# Shaping a minibinder for an MSMEG_0570 family protein

Our target was the MSMEG_0570 family nitrogen starvation response protein from Flavobacteriaceae.

Target sequence: MPVTYVHIELPDRRTDQIYSPSSIIETYFNPGDDLPIDTFLSICSEGLEEASERVRQKFGYACTSAIAEYQRIHVLCQNYDSSKKIKIISIK

Starting minibinder sequence: SSHITIARFIEILKEIAQEARARGADPDFVRDLYEIIRYFERLFEALGGDPDALVEEEDHQFVVDSLNHNLPPFRNHPLMRRLLQ

The predicted pose of the binder on its target:
Amino acid sequence: MPVTYVHIELPDRRTDQIYSPSSIIETYFNPGDDLPIDTFLSICSEGLEEASERVRQKFGYACTSAIAEYQRIHVLCQNYDSSKKIKIISIK
Amino acid sequence: SSHITIARFIEILKEIAQEARARGADPDFVRDLYEIIRYFERLFEALGGDPDALVEEEDHQFVVDSLNHNLPPFRNHPLMRRLLQ
């Protein structure tokens, strides 16, 4: 269950990375994908929820870092029109 | 694989948690770190309190990565180096 980062490109060409406490996030994104923001946020929410569940199953606690990371990404995406896209660069 | 005992890992993590709290680290992460410590305490008890039982590589890597992400000032801290031994 290694910690994983999803590297993304925002609509204004800035880059960011999504922290995940579990590598399960790899099954939710494909490098090269260019996703509408609504789709990206839905996938991100589902992936980080499963990553948090993997931490809970192993350690017995709800991972607050995964919850905080989704909220950060959600707020970040509010800066762009919903028709804009997020590009998935790499997952590491 | 990990070379650190569970008993030693718990001791060092408690020192990190105390230092992190004293430095004003995110209280939500400090709470998570205490829950991680409790997991290892329960594991230690489940293994009969064996002072030689080692931390498994997967657990060691998860904790180190979590600390590096959530406590950036600790990345080169002496306590972090002790975890890596």

Every structure and binding outcome here was predicted by computation, and none was measured.

## Helix 2, from target Thr64 to Tyr61

Round 1 was Phe29His, and on a quick pass the prediction looked binding-neutral. The binder's Phe29, on helix 2, only grazed target Thr64 and Ser65, and histidine did the same, although binder Asp32 stopped packing against Thr64. A ring so loosely engaged could apparently become more polar at little cost. The starting design remained our baseline, the best design so far.

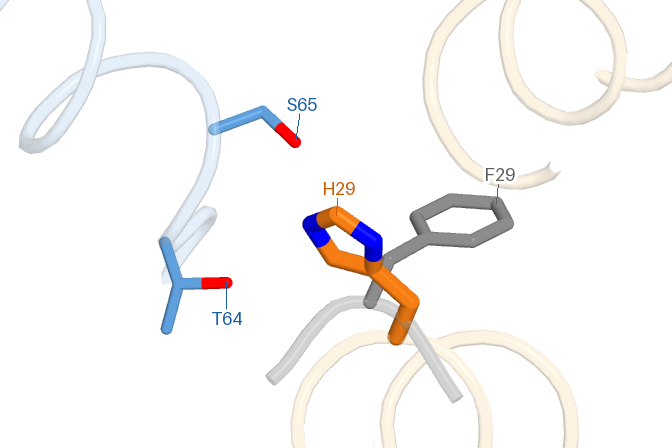
Phe29His beside target Thr64 and Ser65, with the old side chain in gray, the new one in orange and target residues in blue. Dashes in these pictures mark polar contacts in a single prediction; the text goes by what most predictions agree on, which may be fewer bonds.

Taken on its own, Asp28Pro in round 2 appeared to leave predicted binding about level. Aspartate had rested against target Thr64, and so did proline. That suggested the negative charge at this helix 2 position contributed little. The baseline stayed as it was.

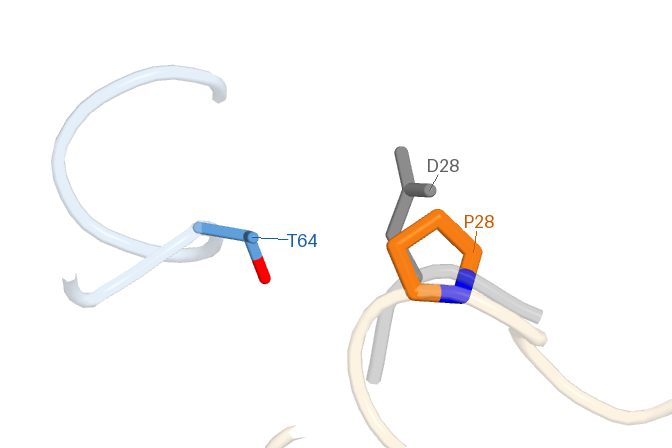
Asp28Pro next to target Thr64.

With Ile36Leu installed in round 3, the design was predicted to be a superior binder. Isoleucine, on helix 2, had touched only target Tyr61, while leucine reached both Tyr61 and Phe59. Elsewhere, binder Tyr39 lost its contact with target Lys58. Now, leucine is the same size as isoleucine but branches farther from the backbone, which probably placed its greasy tip better against the aromatic pair. Leu36 joined the baseline.

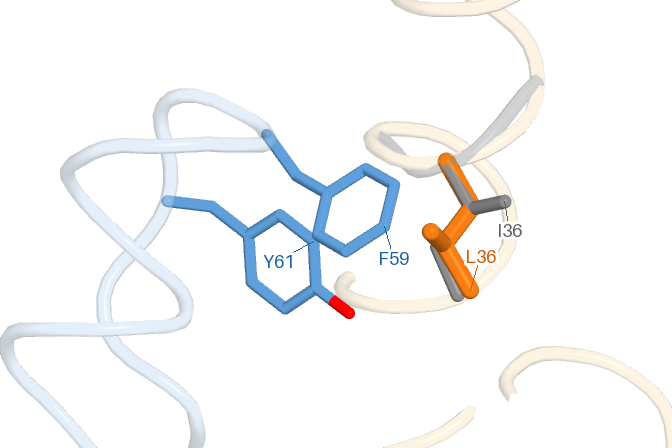
Ile36Leu with target Phe59 and Tyr61.

Round 4 put Glu35Ile forward, and the baseline was expected to remain the better binder. Both side chains lay against target Tyr61, so the contacts did not explain the drop. Perhaps glutamate's flexible stem and water-friendly tip suited this spot on helix 2 better than a stiff, branched hydrocarbon. Glu35 stayed.

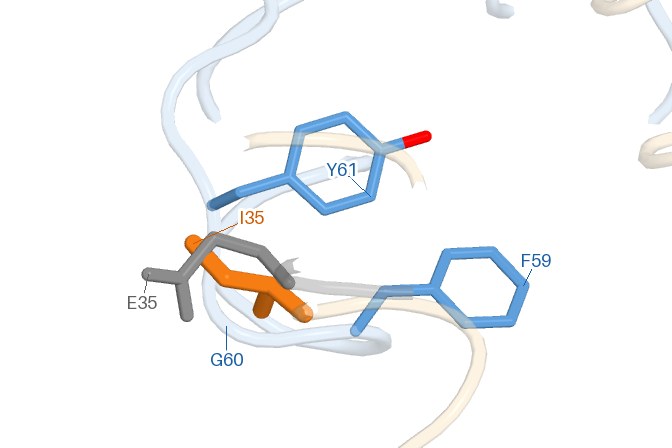
Glu35Ile near target Phe59, Gly60 and Tyr61.

## Helices 2 and 3 along the target's aromatic residues

With Tyr39Phe and His69Ala in place for round 5, the modelled binder underperformed the baseline. Position 39, on helix 2, still met target Phe59, and position 69, on helix 3, still met target Tyr19. Binder Asp32 gained a hydrogen bond to the backbone of target Ser65, while binder Glu58 lost its bond to the backbone of target Met1. Each swap removed a polar group, but we could not assign the loss to either, and both were dropped.

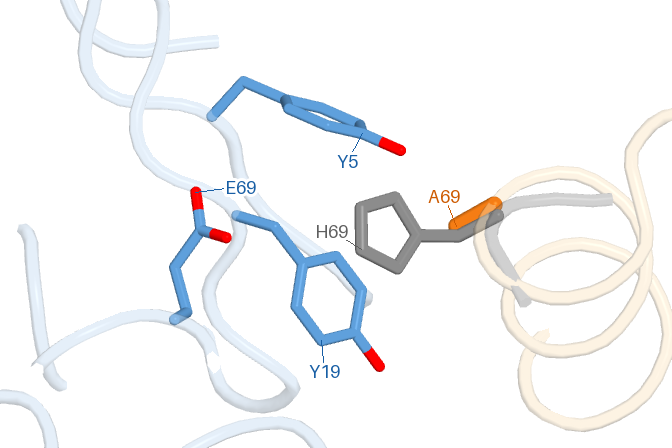
His69Ala with target Tyr5, Tyr19 and Glu69.

After Phe62Thr in round 6, predicted affinity was sharply reduced. In the baseline, this helix 3 phenylalanine nestled among target Val3, Pro21, Val55 and Phe59, a thoroughly hydrophobic patch. With threonine, the binder could not be placed reliably, so we had no new contacts to read. Presumably a small, polar side chain could not cover that surface. Phe62 was retained.

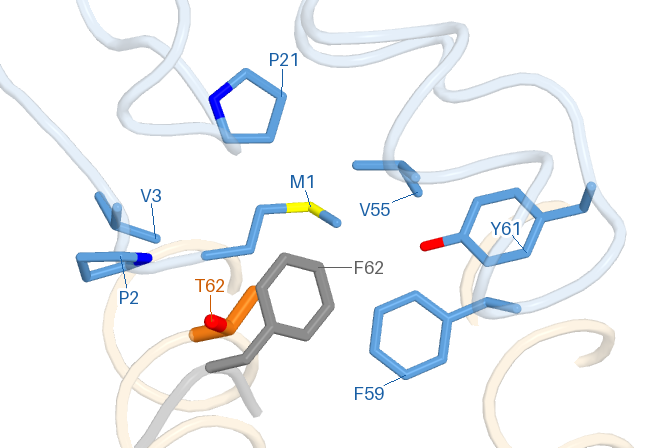
Phe62Thr among target residues including Val3, Pro21, Val55 and Phe59.

Round 7 paired Leu36Ile with Tyr39Ile, and the quick verdict was a large predicted loss of binding. Going back to isoleucine at 36 gave up target Phe59 and kept Tyr61, mirroring round 3. Binder Ile39 still touched Phe59, though without an aromatic ring. Binder Glu58 gained a salt bridge to target Lys58, and binder Asp59 met target Phe59, evidently without compensating. The reversal probably explained some of the damage, leaving Tyr39Ile's share uncertain. Neither was kept.

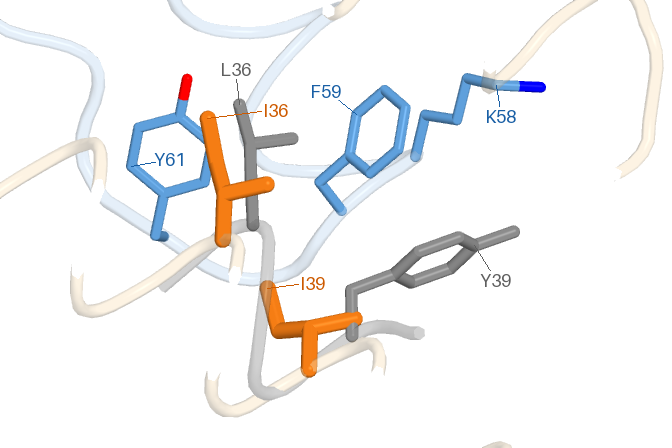
Leu36Ile and Tyr39Ile with target Lys58, Phe59 and Tyr61.

By itself, Leu36Trp in round 8 appeared to strongly disfavor binding in the prediction. Leucine had fitted against target Phe59 and Tyr61, whereas tryptophan yielded no trustworthy bound arrangement. Its double ring may simply have been too bulky. Put that beside isoleucine, and position 36 seemed to need a particular shape as well as hydrophobicity. Leucine stayed.

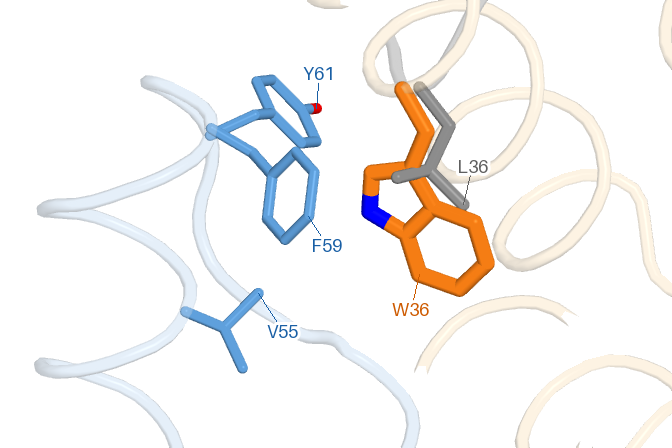
Leu36Trp beside target Val55, Phe59 and Tyr61.

Once Phe62Arg was installed in round 9, the design was computed to be a far inferior binder. In place of phenylalanine's packing with target Val3, Pro21, Val55 and Phe59, we again had no dependable complex to inspect. Arginine has the length that threonine lacks, but burying its charge is costly. Both results pointed toward a need for nonpolar bulk, and Phe62 remained.

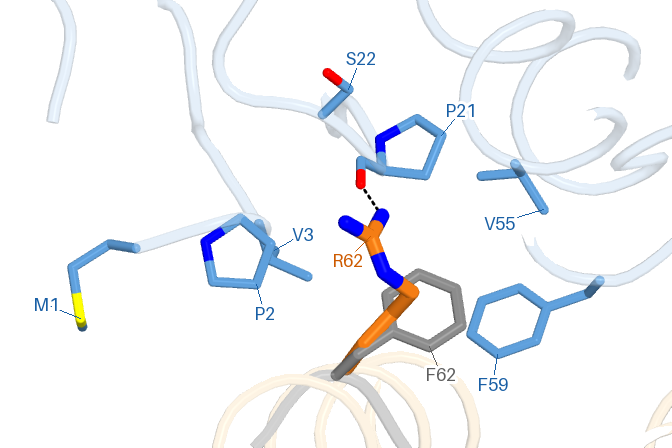
Phe62Arg facing target residues including Val3, Pro21, Val55 and Phe59.

When Ser66Thr went ahead in round 10, the baseline was predicted to be outperformed. Serine, on helix 3, only brushed target Val3 and Tyr19, and threonine did no more, so the contacts offered no clear reason. The extra methyl group might have filled a little space near those side chains while preserving the hydroxyl. Thr66 was carried forward alongside Leu36.

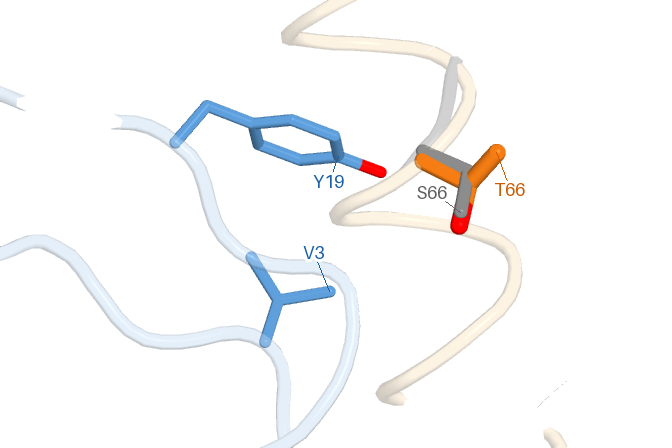
Ser66Thr near target Val3 and Tyr19.

## Around target Thr64 and Ser65

Carrying Asp28His and Asn70Phe, the round 11 binder fell short of the baseline in predicted binding. Binder His28 lay against target Thr64 and Ala68, and its backbone hydrogen-bonded to Thr64. On helix 3, Phe70 traded asparagine's hydrogen bond with target Ser65 for packing against Tyr19 and Ser65. Binder Asp32 gained contact with target Cys63 and hydrogen bonds to Ser65, while binder Phe62 lost target Val55. Notice that the added contacts did not make a better design. This round alone could not separate the swaps, and both were set aside.

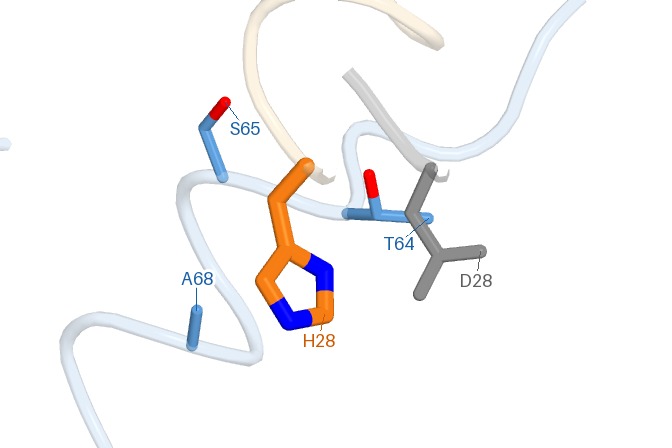
Asp28His with target Thr64, Ser65 and Ala68.

Computed affinity after Phe29Leu and Tyr39Arg, in round 12, was essentially unchanged. Binder Leu29 settled against target Thr64, which phenylalanine had only skimmed. Binder Arg39 kept the contact with target Phe59 and hydrogen-bonded to the backbone of target Lys58, and binder Asp59 also reached Phe59. Arginine's long stem may have stood in for the ring, or a gain and a loss may have cancelled. The baseline held.

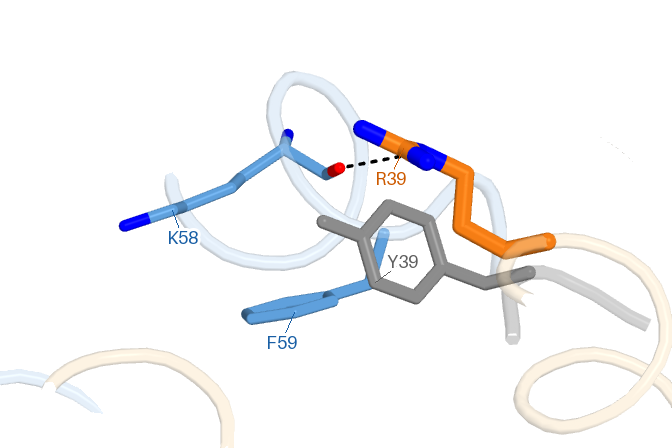
Tyr39Arg beside target Lys58 and Phe59.

Round 13 combined Asp28His with Phe29Leu, and at a glance the pair seemed to help predicted binding. Histidine preserved aspartate's contact with target Thr64, leucine again closed in on that threonine, and binder Tyr39 regained target Lys58. A snugger fit around Thr64 was a plausible reason. But neither swap was ever tried alone, so the credit belonged to the pair, and both entered the baseline.

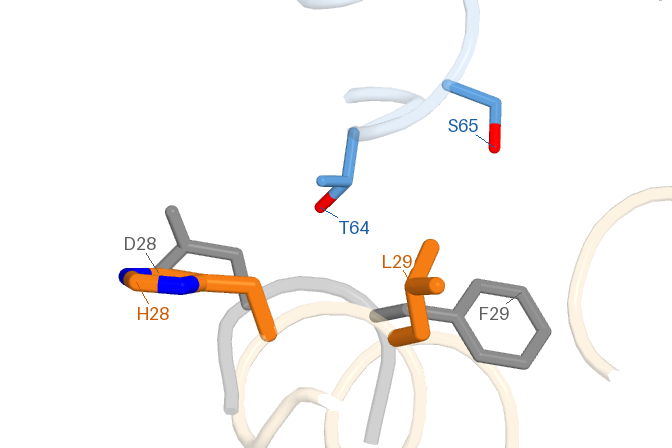
Phe29Leu and Asp28His with target Thr64 and Ser65.

Taken alone in round 14, Asn70Phe appeared to weigh heavily against modelled binding. Once more, a hydrogen bond to target Ser65 gave way to packing against Tyr19 and Ser65. Binder His28 gained a backbone hydrogen bond to target Thr64 and contact with Ala68, and binder Asp32 bonded to the Ser65 backbone. However, binder Leu29 and Tyr39 lost target Thr64 and Lys58, respectively. The serine seemed to prefer a small polar partner, which also made Phe70 the likely liability in round 11. Asn70 stayed.

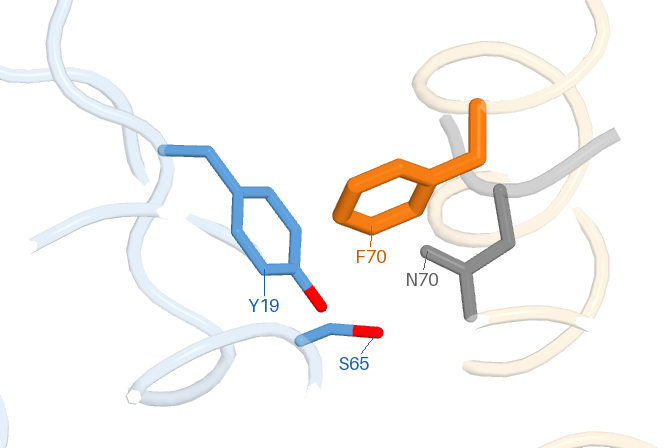
Asn70Phe next to target Tyr19 and Ser65.

## The binder's His69 and its acidic side chains

With Tyr39Phe and His69Ile installed, round 15 gave what was expected to be an inferior binder. Phenylalanine kept tyrosine's contacts with target Lys58 and Phe59. In this baseline, binder His69 both leaned on target Tyr19 and hydrogen-bonded to target Tyr5, and isoleucine preserved only the packing. The missing bond was a reasonable suspect, though the pair could not establish that. Neither swap was adopted.

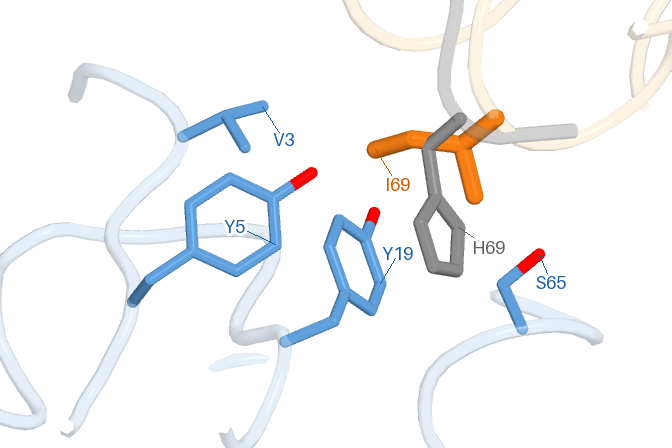
His69Ile among target Val3, Tyr5, Tyr19 and Ser65.

When Glu58Arg and His69Tyr went ahead in round 16, the baseline was predicted to be much the better binder. On helix 3, Glu58 had hydrogen-bonded to the backbone of target Met1, while arginine found no lasting partner. Binder Tyr69 stayed against target Tyr19 but bonded to target Glu69 instead of Tyr5. Binder Asn70 lost its bond to target Ser65, and binder Leu29 and Tyr39 slipped off target Thr64 and Lys58. The charge reversal, the larger ring or both could have been responsible, and both swaps were discarded.

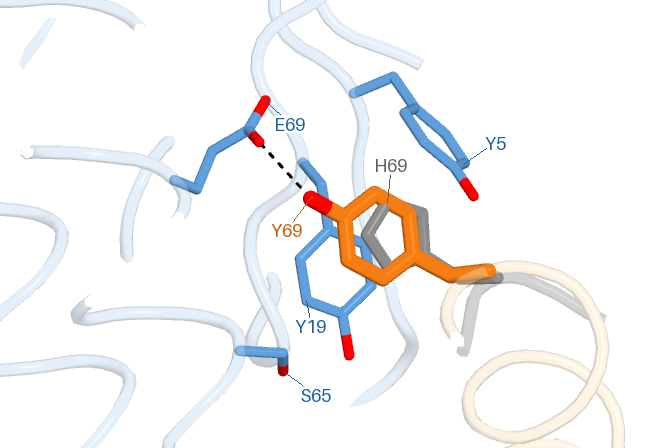
His69Tyr with target Tyr5, Tyr19, Ser65 and Glu69.

With Glu35Gly in place for round 17, the binder trailed the baseline by a wide predicted margin. Glutamate had lain against target Tyr61, but glycine hardly reached it or Phe59. Binder His28 and Asp32 gained hydrogen bonds to target Thr64 and Ser65, respectively, while binder Leu29 lost Thr64 and Tyr39 lost target Lys58. Glycine has no side chain to pack and tends to loosen helices. Isoleucine also favors helices less than glutamate is often found to, so helix stability might have linked this round to round 4. Glu35 was kept.

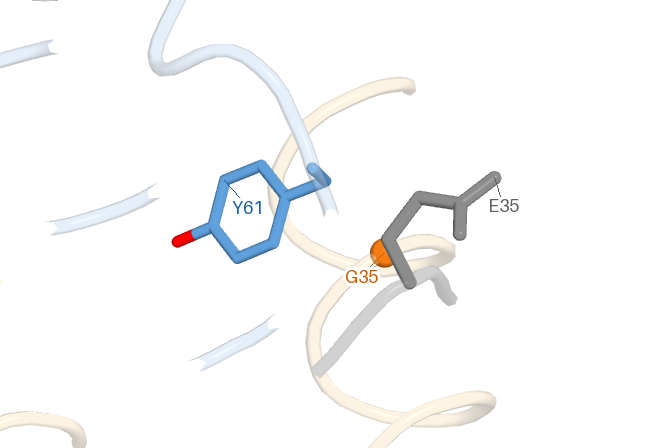
Glu35Gly beside target Tyr61.

Predicted affinity after His69Ile alone, in round 18, was greatly reduced. Contact with target Tyr19 survived, and the hydrogen bond to target Tyr5 disappeared. Recall that alanine and tyrosine had also touched Tyr19, so packing alone seemed insufficient, and histidine's compact polar ring probably mattered. The contacts did not explain why the loss was milder alongside Tyr39Phe. His69 stayed.

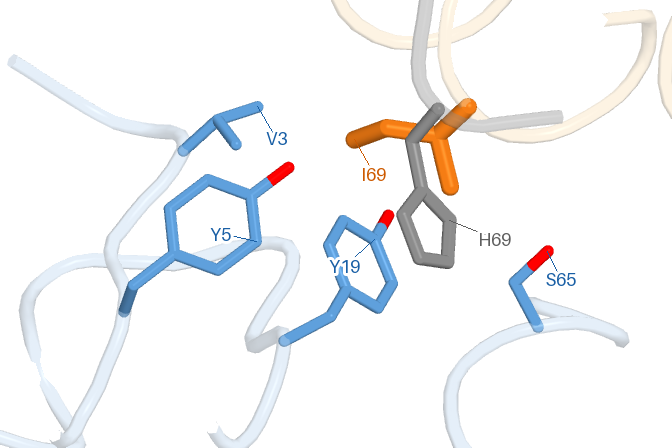
His69Ile near target Val3, Tyr5, Tyr19 and Ser65.

A quick pass on Asp32Ile, in round 19, suggested severe harm to predicted binding. This helix 2 aspartate had rested against target Tyr61 and Thr64, hydrogen-bonding to both the backbone and the side chain of the threonine. Isoleucine kept only Tyr61, and binder Leu29 lost Thr64 too. Binder His28 gained a hydrogen bond to Thr64 and binder Glu58 packed against target Met1, but these apparently could not replace the carboxylate's grip. The baseline kept Asp32.

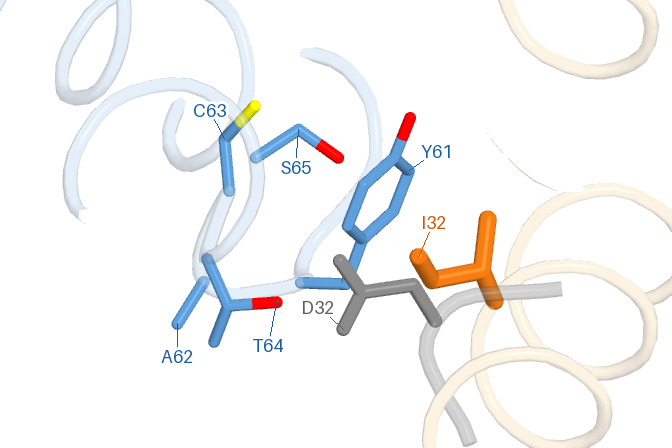
Asp32Ile with target Tyr61, Ala62, Cys63, Thor64 and Ser65.

## The interface as a whole

So the best design was the one from round 13, carrying Asp28His, Phe29Leu, Ile36Leu and Ser66Thr. It was predicted to bind far better than the start, and its interface was modelled with confidence.

Final sequence: SSHITIARFIEILKEIAQEARARGADPHLVRDLYELIRYFERLFEALGGDPDALVEEEDHQFVVDTLNHNLPPFRNHPLMRRLLQ

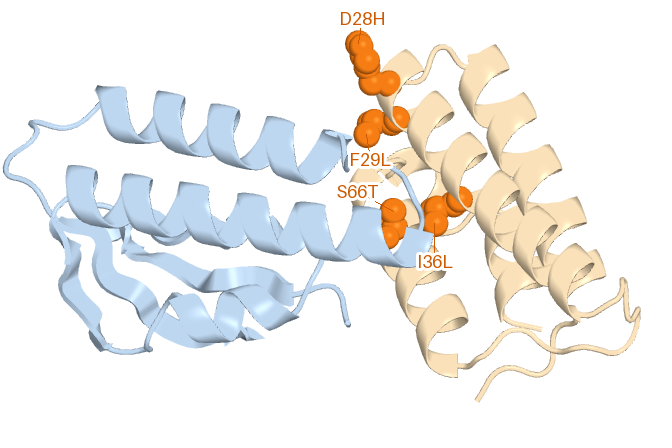
The whole final complex, with the target in pale blue, the binder in pale orange and the side chains that differ from the start as orange spheres.

What did this target want from a binder? The predictions favored a hydrophobic center of the proper shape: phenylalanine at binder position 62 against target Val3, Pro21, Val55 and Phe59, and leucine at 36 against target Phe59 and Tyr61. Binder Glu35 and Tyr39 added packing along the same aromatic pair.

Around that center, they favored compact hydrogen-bonding side chains, with binder Asp32 meeting target Thr64, binder His69 meeting target Tyr5, and binder Asn70 meeting target Ser65. They also preferred threonine at 66, and His28 together with Leu29. The binder's Glu58 bonded to the target's Met1 backbone, and its Arg31, Asp59 and Asp65 met target Thr64, Lys58 and Val3, respectively, though no round isolated their worth.

The things to avoid, by these predictions, were a small polar or charged residue at 62, isoleucine or a bulky ring at 36, glycine or isoleucine at 35, and hydrophobic replacements at 32, 69 and 70, even when they offered extra packing.